# An antibody Fv at the surface of PilM

## The starting interface

The starting design was an antibody Fv modelled against the pilus assembly protein PilM from Acetobacteraceae, with its heavy chain supplying most of the contacts to a largely helical surface. All structures and changes in binding described here were computed, and none was measured.

Target, possibly a single domain of the protein: MEYSKKINFQPVKVNSKTVSSITVTLPTAVQFAKFVEAGKNKSDMDAMFELVSECSGETPLTIKNLWFFVVQDAFSFLTQAPGTSSEKATKTSSETGES

Starting design: VH: QVQLVQSGAEVKKPGSSVKVSCKASGGSLRYQPVGWVRQAPGQGLEWVGSVMMMLNMGNYARKFQGRVTITADKSSNIAYMELTSLRFEDTAVYYCAREGQLISEQHPQQSSNTMDVWGQGTTVTVSS VL: QSALTQPPSASGSPGQSVTISCTGTYNENEDYESTSWYQQHAGKVPKLMIFEESIRPSGVPDRFSGSKSGNTASLTVSGLQAEDEADYYCSSYILETMAWVFGGGTKLTVL

Here is the predicted structure of the unmutated complex.
């Protein structure tokens, strides 16, 4: 199943286009490995921008021009890879024992 | 499975400073924020501030601005909270907590910022 | 600037349902301002019970449920048991300021 989050925000202008939302999808193993490797060769801020860029399909220039809370929210989502979550969350229900 | 272990209890005089540590074991905090929440005796939970571990970037509740510094050592997996100019009303248990977004297997698009893992707390007592 | 108001206490008998309210004064609710609920037994650390208004983490009994209507979130404990006696805190994460706010807490007594 593909895990994605859409983040809406007050519009920002990047070059000649206006951006008011981005959608990020959890990184593949390759995308996350590229991110880890980028942290060895670039600033942590730039590595974060690249991960968000890669997982949103937006250019790094666009990501760098977003409100910082948007980038931080996206990064927080992206660093919760399915294989690394410590807990599963379930919807409130009357059913027991399934976790 | 991440566990957060905090430094031991402190007894401090008014006007001094305290620095509390929060170390993760069984996992990494490198990419998550760490929040600090305090609870005075008989009182509720109060957010003090947080740090983005990866960036060592602190964000503080307005009440503590100018007296608190929250920092990260991502390579050692430790967050720190330092509170200066201590007052009697700073007597409290200080908790660290991992902030992050939980992802439901059933509803993966429903992510939410939470404090899902808490340290055991550090009692700071300010007395003369 | 957000503030969260909870009743200071609530009570119920075993087997009954109790609802604890959490009312915010924040008028602009962004789609991503989430409300979570924490349980704290005396002398213990807080435990996440509900996040994103209504979702239970794994391991939380299904008698705990949550909802939100307008700027009021609610935690409902059904089938009340003695071990549910604790303090309950609502909390919100304010996306634009990346800040947390907690309600004043509700002491739940099981009669």
């Amino acid at each position: 199943m593909e895990y994605s989050k859409k983040i809406n925000f007050q519009p920002v202008k990047v070059n000649s286009k206006t951006v008011s939302s981005i959608t990020v999808t959890l990184p593949t193993a390759v995308q996350f490995a590229k991110f880890v490797e980028a942290g060895k060769n670039k600033s942590d801020m730039d590595a974060m921008f690249e991960l968000v860029s890669e997982c949103s399909g937006e250019t790094p220039l666009t990501i760098k021009n977003l409100w910082f809370f948007v980038v931080q929210d996206a990064f927080s989502f992206l660093t919760q890879a399915p294989g690394t979550s410590s807990e599963k969350a379930t919807k409130t229900s009357s059913e027991t024992g399934e976790s | 499975q991440v566990q957060l272990v905090q430094s031991g209890a402190e007894v401090k005089k008014p006007g001094s400073s305290v620095k509390v540590s929060c170390k993760a074991s069984g996992g990494s905090l490198r990419y998550q924020p760490v929040g600090w929440v305090r609870q005075a005796p008989g009182q509720g939970l109060e957010w003090v501030g947080s740090v983005m571990m990866m960036l060592n970037m602190g964000n503080y509740a307005r009440k503590f601005q100018g007296r608190v510094t929250i920092t990260a050592d991502k390579s050692s997996n430790i967050a720190y909270m330092e509170l200066t100019s201590l007052r009697f009303e700073d007597t409290a248990v200080y908790y660290c907590a991992r902030e992050g977004q939980l992802i439901s297997e059933q509803h993966p698009q429903q992510s939410s910022n939470t404090m899902d893992v808490w340290g055991q707390g550090t009692t700071v007592t300010v007395s003369s | 600037q957000s503030a969260l108001t909870q009743p200071p206490s609530a009570s119920g008998s075993p087997g009954q349902s109790v609802t604890i309210s959490c009312t915010g004064t924040y008028n602009e609710n962004e789609d991503y301002e989430s409300t979570s609920w924490y349980q704290q037994h005396a002398g213990k650390v807080p435990k996440l019970m509900i996040f994103e208004e209504s979702i239970r983490p794994s391991g939380v009994p299904d008698r705990f449920s949550g909802s939100k209507s307008g700027n009021t979130a609610s935690l409902t404990v059904s089938g009340l048991q003695a071990e549910d006696e604790a303090d309950y805190y609502c909390s919100s994460y304010i996306l634009e300021t990346m800040a947390w706010v907690f309600g004043g807490g509700t002491k739940l007594t099981v009669l």

The prefixes H: and L: mark the binder's heavy and light chains, and unprefixed residues belong to the target. Numbering runs sequentially along each chain and follows no antibody scheme.

In CDR-H1, H:Tyr31 lay against Phe32, Phe35, Phe75 and Thr79. H:Met52, H:Met54, H:Leu55 and H:Met57 of CDR-H2 covered an adjoining, mostly hydrophobic patch, while framework H:Lys74 formed a salt bridge with Asp44. In CDR-H3, H:Gln101 hydrogen-bonded to Lys5 and Asp73, and CDR-L3 gathered around Phe69. Each mutant was built on and compared with the working design, meaning the best one so far.

## The heavy-chain loops and the target's N-terminus

H:p.Tyr31Pro + H:p.Ile103Ser + H:p.Gln109Ala + L:p.Arg56Thr was expected to reduce affinity greatly. It removed the tyrosine ring from the phenylalanine cluster and the isoleucine from Leu26 and Gln80, whereas the other replaced residues had been peripheral. Lost hydrophobic contact is a plausible cause, but the mutant could not be placed reliably, and no single replacement can be blamed.

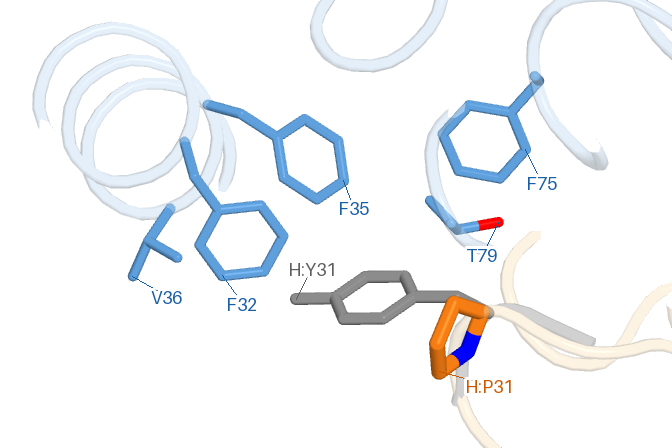
H:p.Tyr31Pro near Phe32, Phe35, Phe75 and Thr79, with the old side chain in gray, the new one in orange and target residues in blue. In every panel, a dashed line is a polar contact in that particular model; the text counts only contacts that most of the models share.

H:p.Pro108Tyr was strongly disfavored by the calculation. The proline had rested against Met1, and no dependable arrangement emerged with tyrosine. Proline restricts the backbone, so CDR-H3 may have needed that stiffness or lacked room for a larger ring.

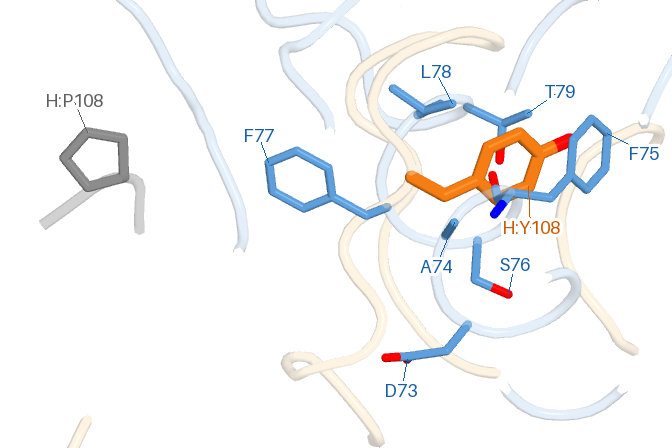
H:p.Pro108Tyr overlaid on the earlier design's pose, with target residues Asp73 to Thr79.

H:p.Met54Ile + H:p.Arg98Gln + H:p.Asn113Gly + L:p.Arg56Lys was expected to be a much weaker binder. H:Met54 had contacted Phe35, Asp44 and Phe75, while the others only grazed the target. A branched isoleucine might fit poorly, or glycine might loosen CDR-H3, but without a trustworthy pose the cause stayed open.

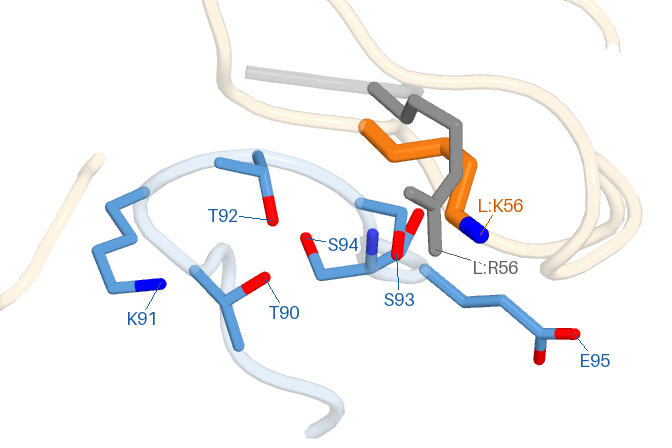
L:p.Arg56Lys with the target segment from Thr90 to Glu95.

H:p.Gln109His was predicted to stabilize the complex and entered the working design. Where glutamine had only brushed Glu2 and Ser4, histidine hydrogen-bonded to Ser4 and the backbone of Glu2. The binder shifted, adding a main-chain hydrogen bond between H:Pro108 and Ser4 and a salt bridge between L:Glu33 and Lys5, although L:Glu33 also approached the like-charged Asp73. The imidazole ring, which can both donate and accept hydrogen bonds, probably helped align the loop with the N-terminal strand.

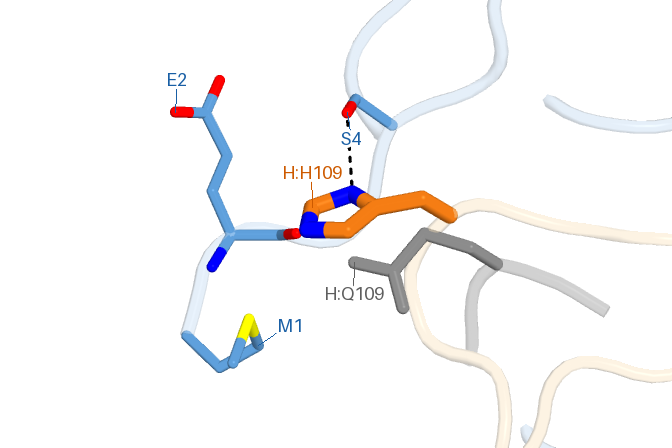
H:p.Gln109His beside Met1, Glu2 and Ser4.

## CDR-H3 and the light-chain rim

For H:p.Pro33Asn + H:p.Arg98Asn + H:p.Ser111Asp + L:p.Ser58Trp, the prediction was reduced affinity. The tryptophan kept contact with Lys88 and exchanged a hydrogen bond to the Thr84 backbone for a main-chain one to Lys88. H:Asp111, however, lost serine's backbone bond to Lys5 and its contact with Phe77, and the recently gained bonds to Ser4 vanished as the binder moved. A looser hold on the strand may have outweighed any gain at the rim.

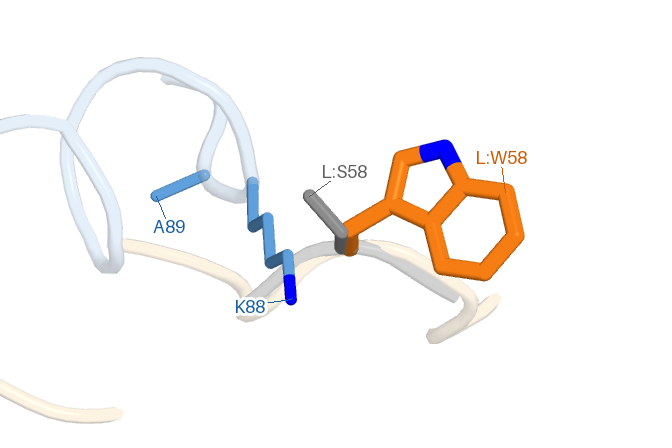
L:p.Ser58Trp near Lys88 and Ala89, with the old binder overlaid on the new pose.

H:p.Gln106Glu was disfavored by the calculation. Glutamine had no lasting partner, and glutamate merely skimmed Thr90 and Lys91 without forming a salt bridge. H:His109 lost its bond to Glu2, but these small changes did not clearly explain the result.

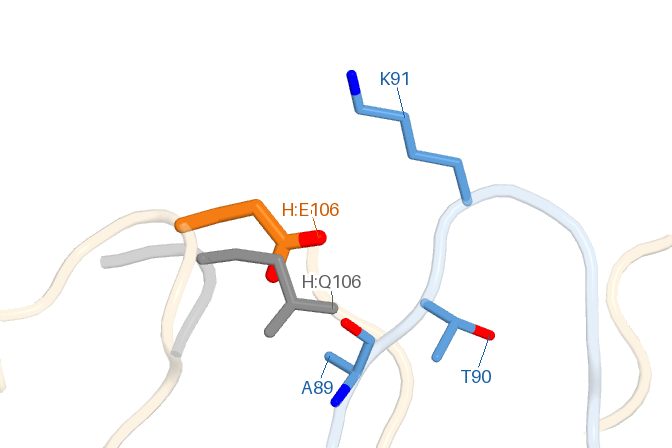
H:p.Gln106Glu near Ala89, Thr90 and Lys91, with the old binder superimposed on the new pose.

H:p.Ser111Ala left predicted affinity essentially unchanged and was not adopted at this point. Despite a shift in pose, alanine retained the backbone hydrogen bond to Lys5 and the contact with Phe77. The serine hydroxyl therefore seemed dispensable.

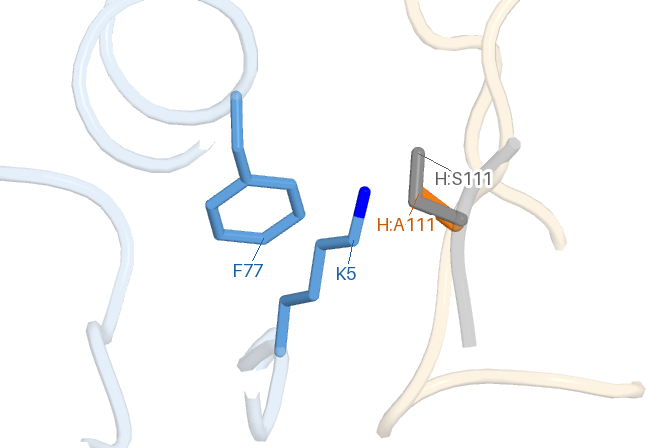
H:p.Ser111Ala with Lys5 and Phe77.

L:p.Asp31Asn was expected to enhance affinity and was carried forward. Both side chains made only glancing contact with Asn8. Elsewhere, the backbone of H:Gln110 bonded to that of Ser4, the backbone of H:Gln101 bonded to Gln80, and H:Met52 reached Phe75, while H:Ile103 left Gln80 and H:His109 lost its bond to Glu2. Removing a negative charge from an acidic loop may have helped indirectly, since the local contact offered no explanation.

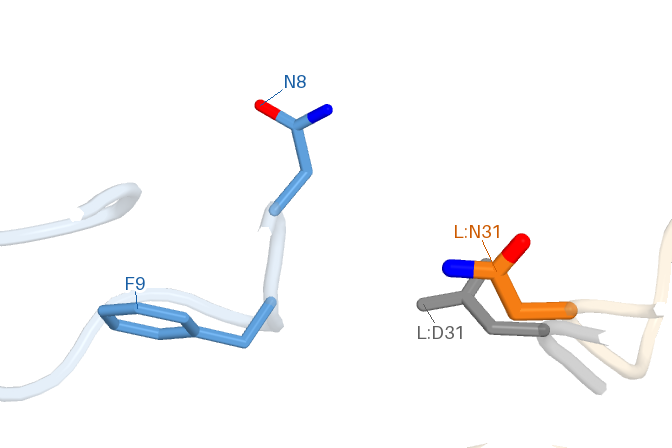
L:p.Asp31Asn beside Asn8 and Phe9.

H:p.Ser104Thr was predicted to destabilize the complex severely. A faint contact with Tyr3 gave way to an equally faint one with Ala89. Along the loop, H:Pro108 parted from Tyr3, H:Gln110 lost its bond to Ser4, and H:Asn113 lost its bond to Asp73. The extra methyl group may have distorted CDR-H3, which would make this position important for loop shape.

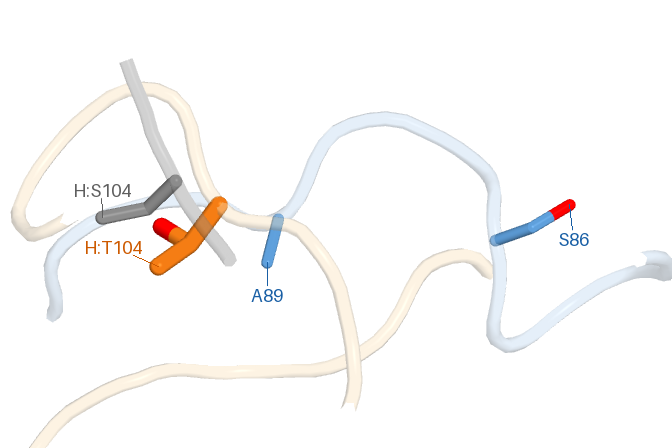
H:p.Ser104Thr near Ser86 and Ala89.

With H:p.Asn113Asp, the Fv was expected to be a weaker binder. An amide that hydrogen-bonded to Asp73 became a carboxylate close to that same acidic residue. Because the two side chains are nearly identical in shape, charge repulsion was the likely cause.

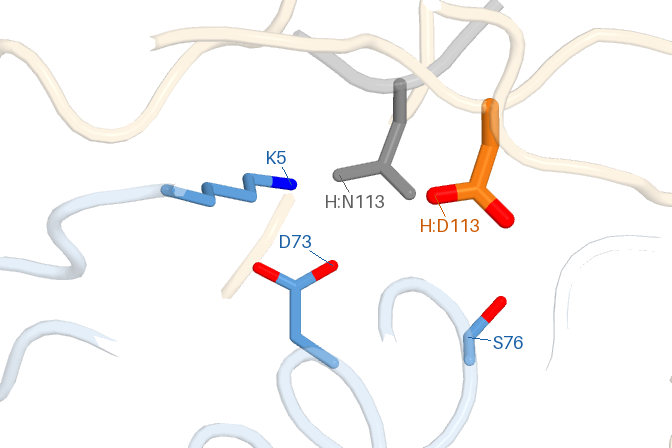
H:p.Asn113Asp with Lys5, Asp73 and Ser76.

## The helical face and its polar border

H:p.Tyr31Gln was expected to reduce affinity. Glutamine still reached Phe75 and Thr79 and gained a backbone hydrogen bond to Thr79, but it lacked tyrosine's contact with Phe35. A broad aromatic ring apparently suited this phenylalanine cluster better than a flexible polar chain.

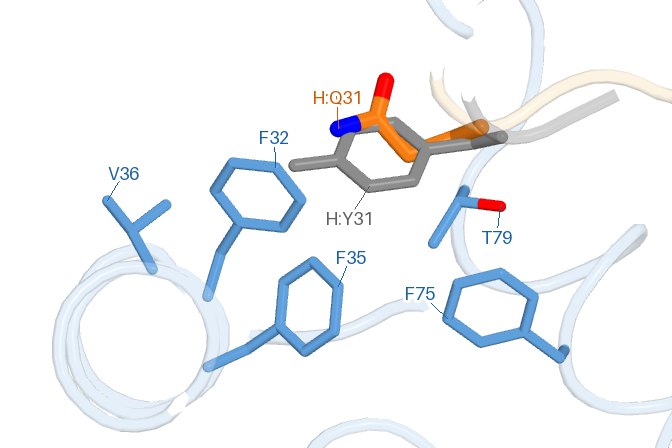
H:p.Tyr31Gln among Phe32, Phe35, Phe75 and Thr79.

H:p.Leu55Val + H:p.Leu102Met + H:p.Ser104Asn + L:p.Leu95Ala was disfavored by the calculation. The shorter valine kept Asp44, Met45 and Met48 but lost Phe68, and alanine scarcely reached Phe69 and Asp73, against which L:Leu95 had nestled. H:Met102 remained marginal, H:Asn104 had no persistent partner, and the main-chain bonds to Ser4 disappeared. Either the trimmed leucines or a disturbed CDR-H3 could have been responsible.

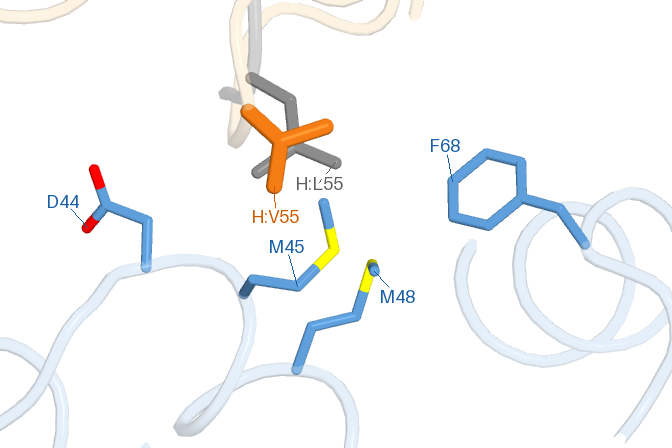
H:p.Leu55Val with Asp44, Met45, Met48 and Phe68.

H:p.Asn113Pro was about neutral in the calculation, so the working design stood. Proline gave up the hydrogen bond to Asp73 and only grazed it and Lys5, while hydrophobic contacts appeared elsewhere with Leu26, Phe32 and Phe35. Set beside the aspartate mutant, this suggested that avoiding negative charge here mattered more than keeping the bond.

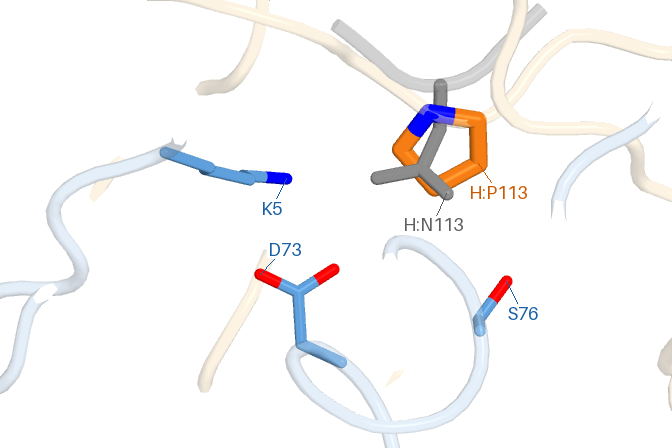
H:p.Asn113Pro beside Lys5, Asp73 and Ser76.

H:p.Tyr31Asp + H:p.Leu102Ile + L:p.Ser58Asn + L:p.Met98Leu was predicted to destabilize the complex greatly. H:Tyr31 had lain against Phe35, Phe75 and Thr79, and L:Met98 against Phe69 and Gln72, while the others made little contact. No credible pose was obtained. A carboxylate among phenylalanines should be costly, in keeping with the glutamine mutant, but its effect was not isolated.

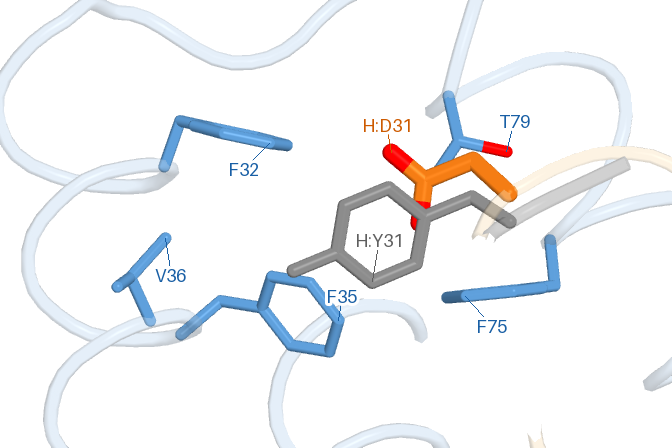
H:p.Tyr31Asp overlaid on the earlier design's pose, with Phe32, Phe35, Phe75 and Thr79.

H:p.Pro33Thr + H:p.Met54Phe + H:p.Ser111Ala + L:p.Met98Gln was expected to be a stronger binder, and all four replacements were kept. In a shifted pose, H:Phe54 retained Asp44 and Phe75 and traded Met48 for Phe35. L:Gln98 stayed against Phe69 and now hydrogen-bonded to Gln72. H:Thr33 made no sustained contact, H:Ala111 preserved the serine's interactions, and H:Met52 left Phe68. Since the alanine alone had earlier been neutral, the added ring and the amide pairing were plausible contributors, though neither was tested separately.

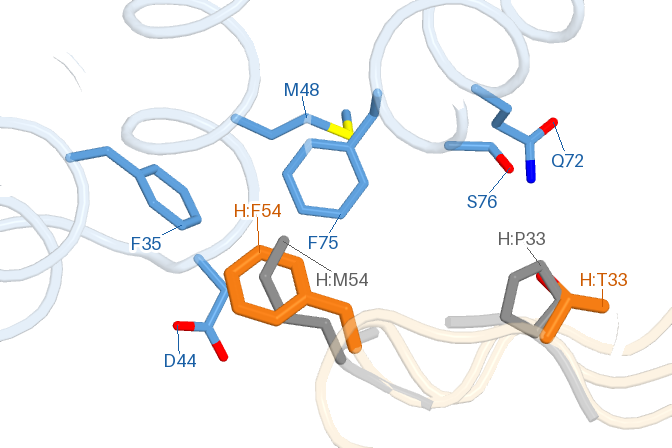
H:p.Met54Phe + H:p.Pro33Thr with Phe35, Asp44, Met48, Gln72, Phe75 and Ser76.

## The whole interface

That mutant was the best design overall and was expected to bind far more strongly than the start, with a confidently modelled interface. It carried H:p.Pro33Thr + H:p.Met54Phe + H:p.Gln109His + H:p.Ser111Ala + L:p.Asp31Asn + L:p.Met98Gln.

Final design: VH: QVQLVQSGAEVKKPGSSVKVSCKASGGSLRYQTVGWVRQAPGQGLEWVGSVMMFLNMGNYARKFQGRVTITADKSSNIAYMELTSLRFEDTAVYYCAREGQLISEQHPHQASNTMDVWGQGTTVTVSS VL: QSALTQPPSASGSPGQSVTISCTGTYNENENYESTSWYQQHAGKVPKLMIFEESIRPSGVPDRFSGSKSGNTASLTVSGLQAEDEADYYCSSYILETQAWVFGGGTKLTVL

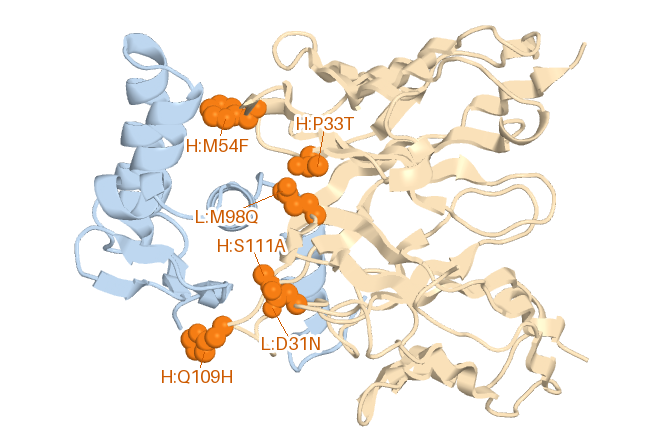
The final complex, with the target in pale blue, the binder in pale orange and side chains that differ from the start as orange spheres.

On the helical face, the predictions favored large hydrophobic side chains, most clearly the aromatic H:Tyr31 against Phe32, Phe35 and Phe75. Support for H:Phe54 on the same cluster, H:Leu55 at Phe68, L:Leu95 at Phe69 and the polar L:Gln98 at Gln72 came only from combined replacements. H:Lys74 and H:Gln101 supplied polar links in both the starting and final complexes but were never varied.

Along the N-terminal strand, the predictions favored hydrogen bonding through H:His109 and the CDR-H3 backbone, with H:Ser104 and H:Pro108 preserved, a small residue at H:111 and a neutral amide at L:31. They disfavored added bulk at H:104 or H:108, loss of the aromatic ring at H:31, and new negative charge at H:106 or at H:113, beside Asp73.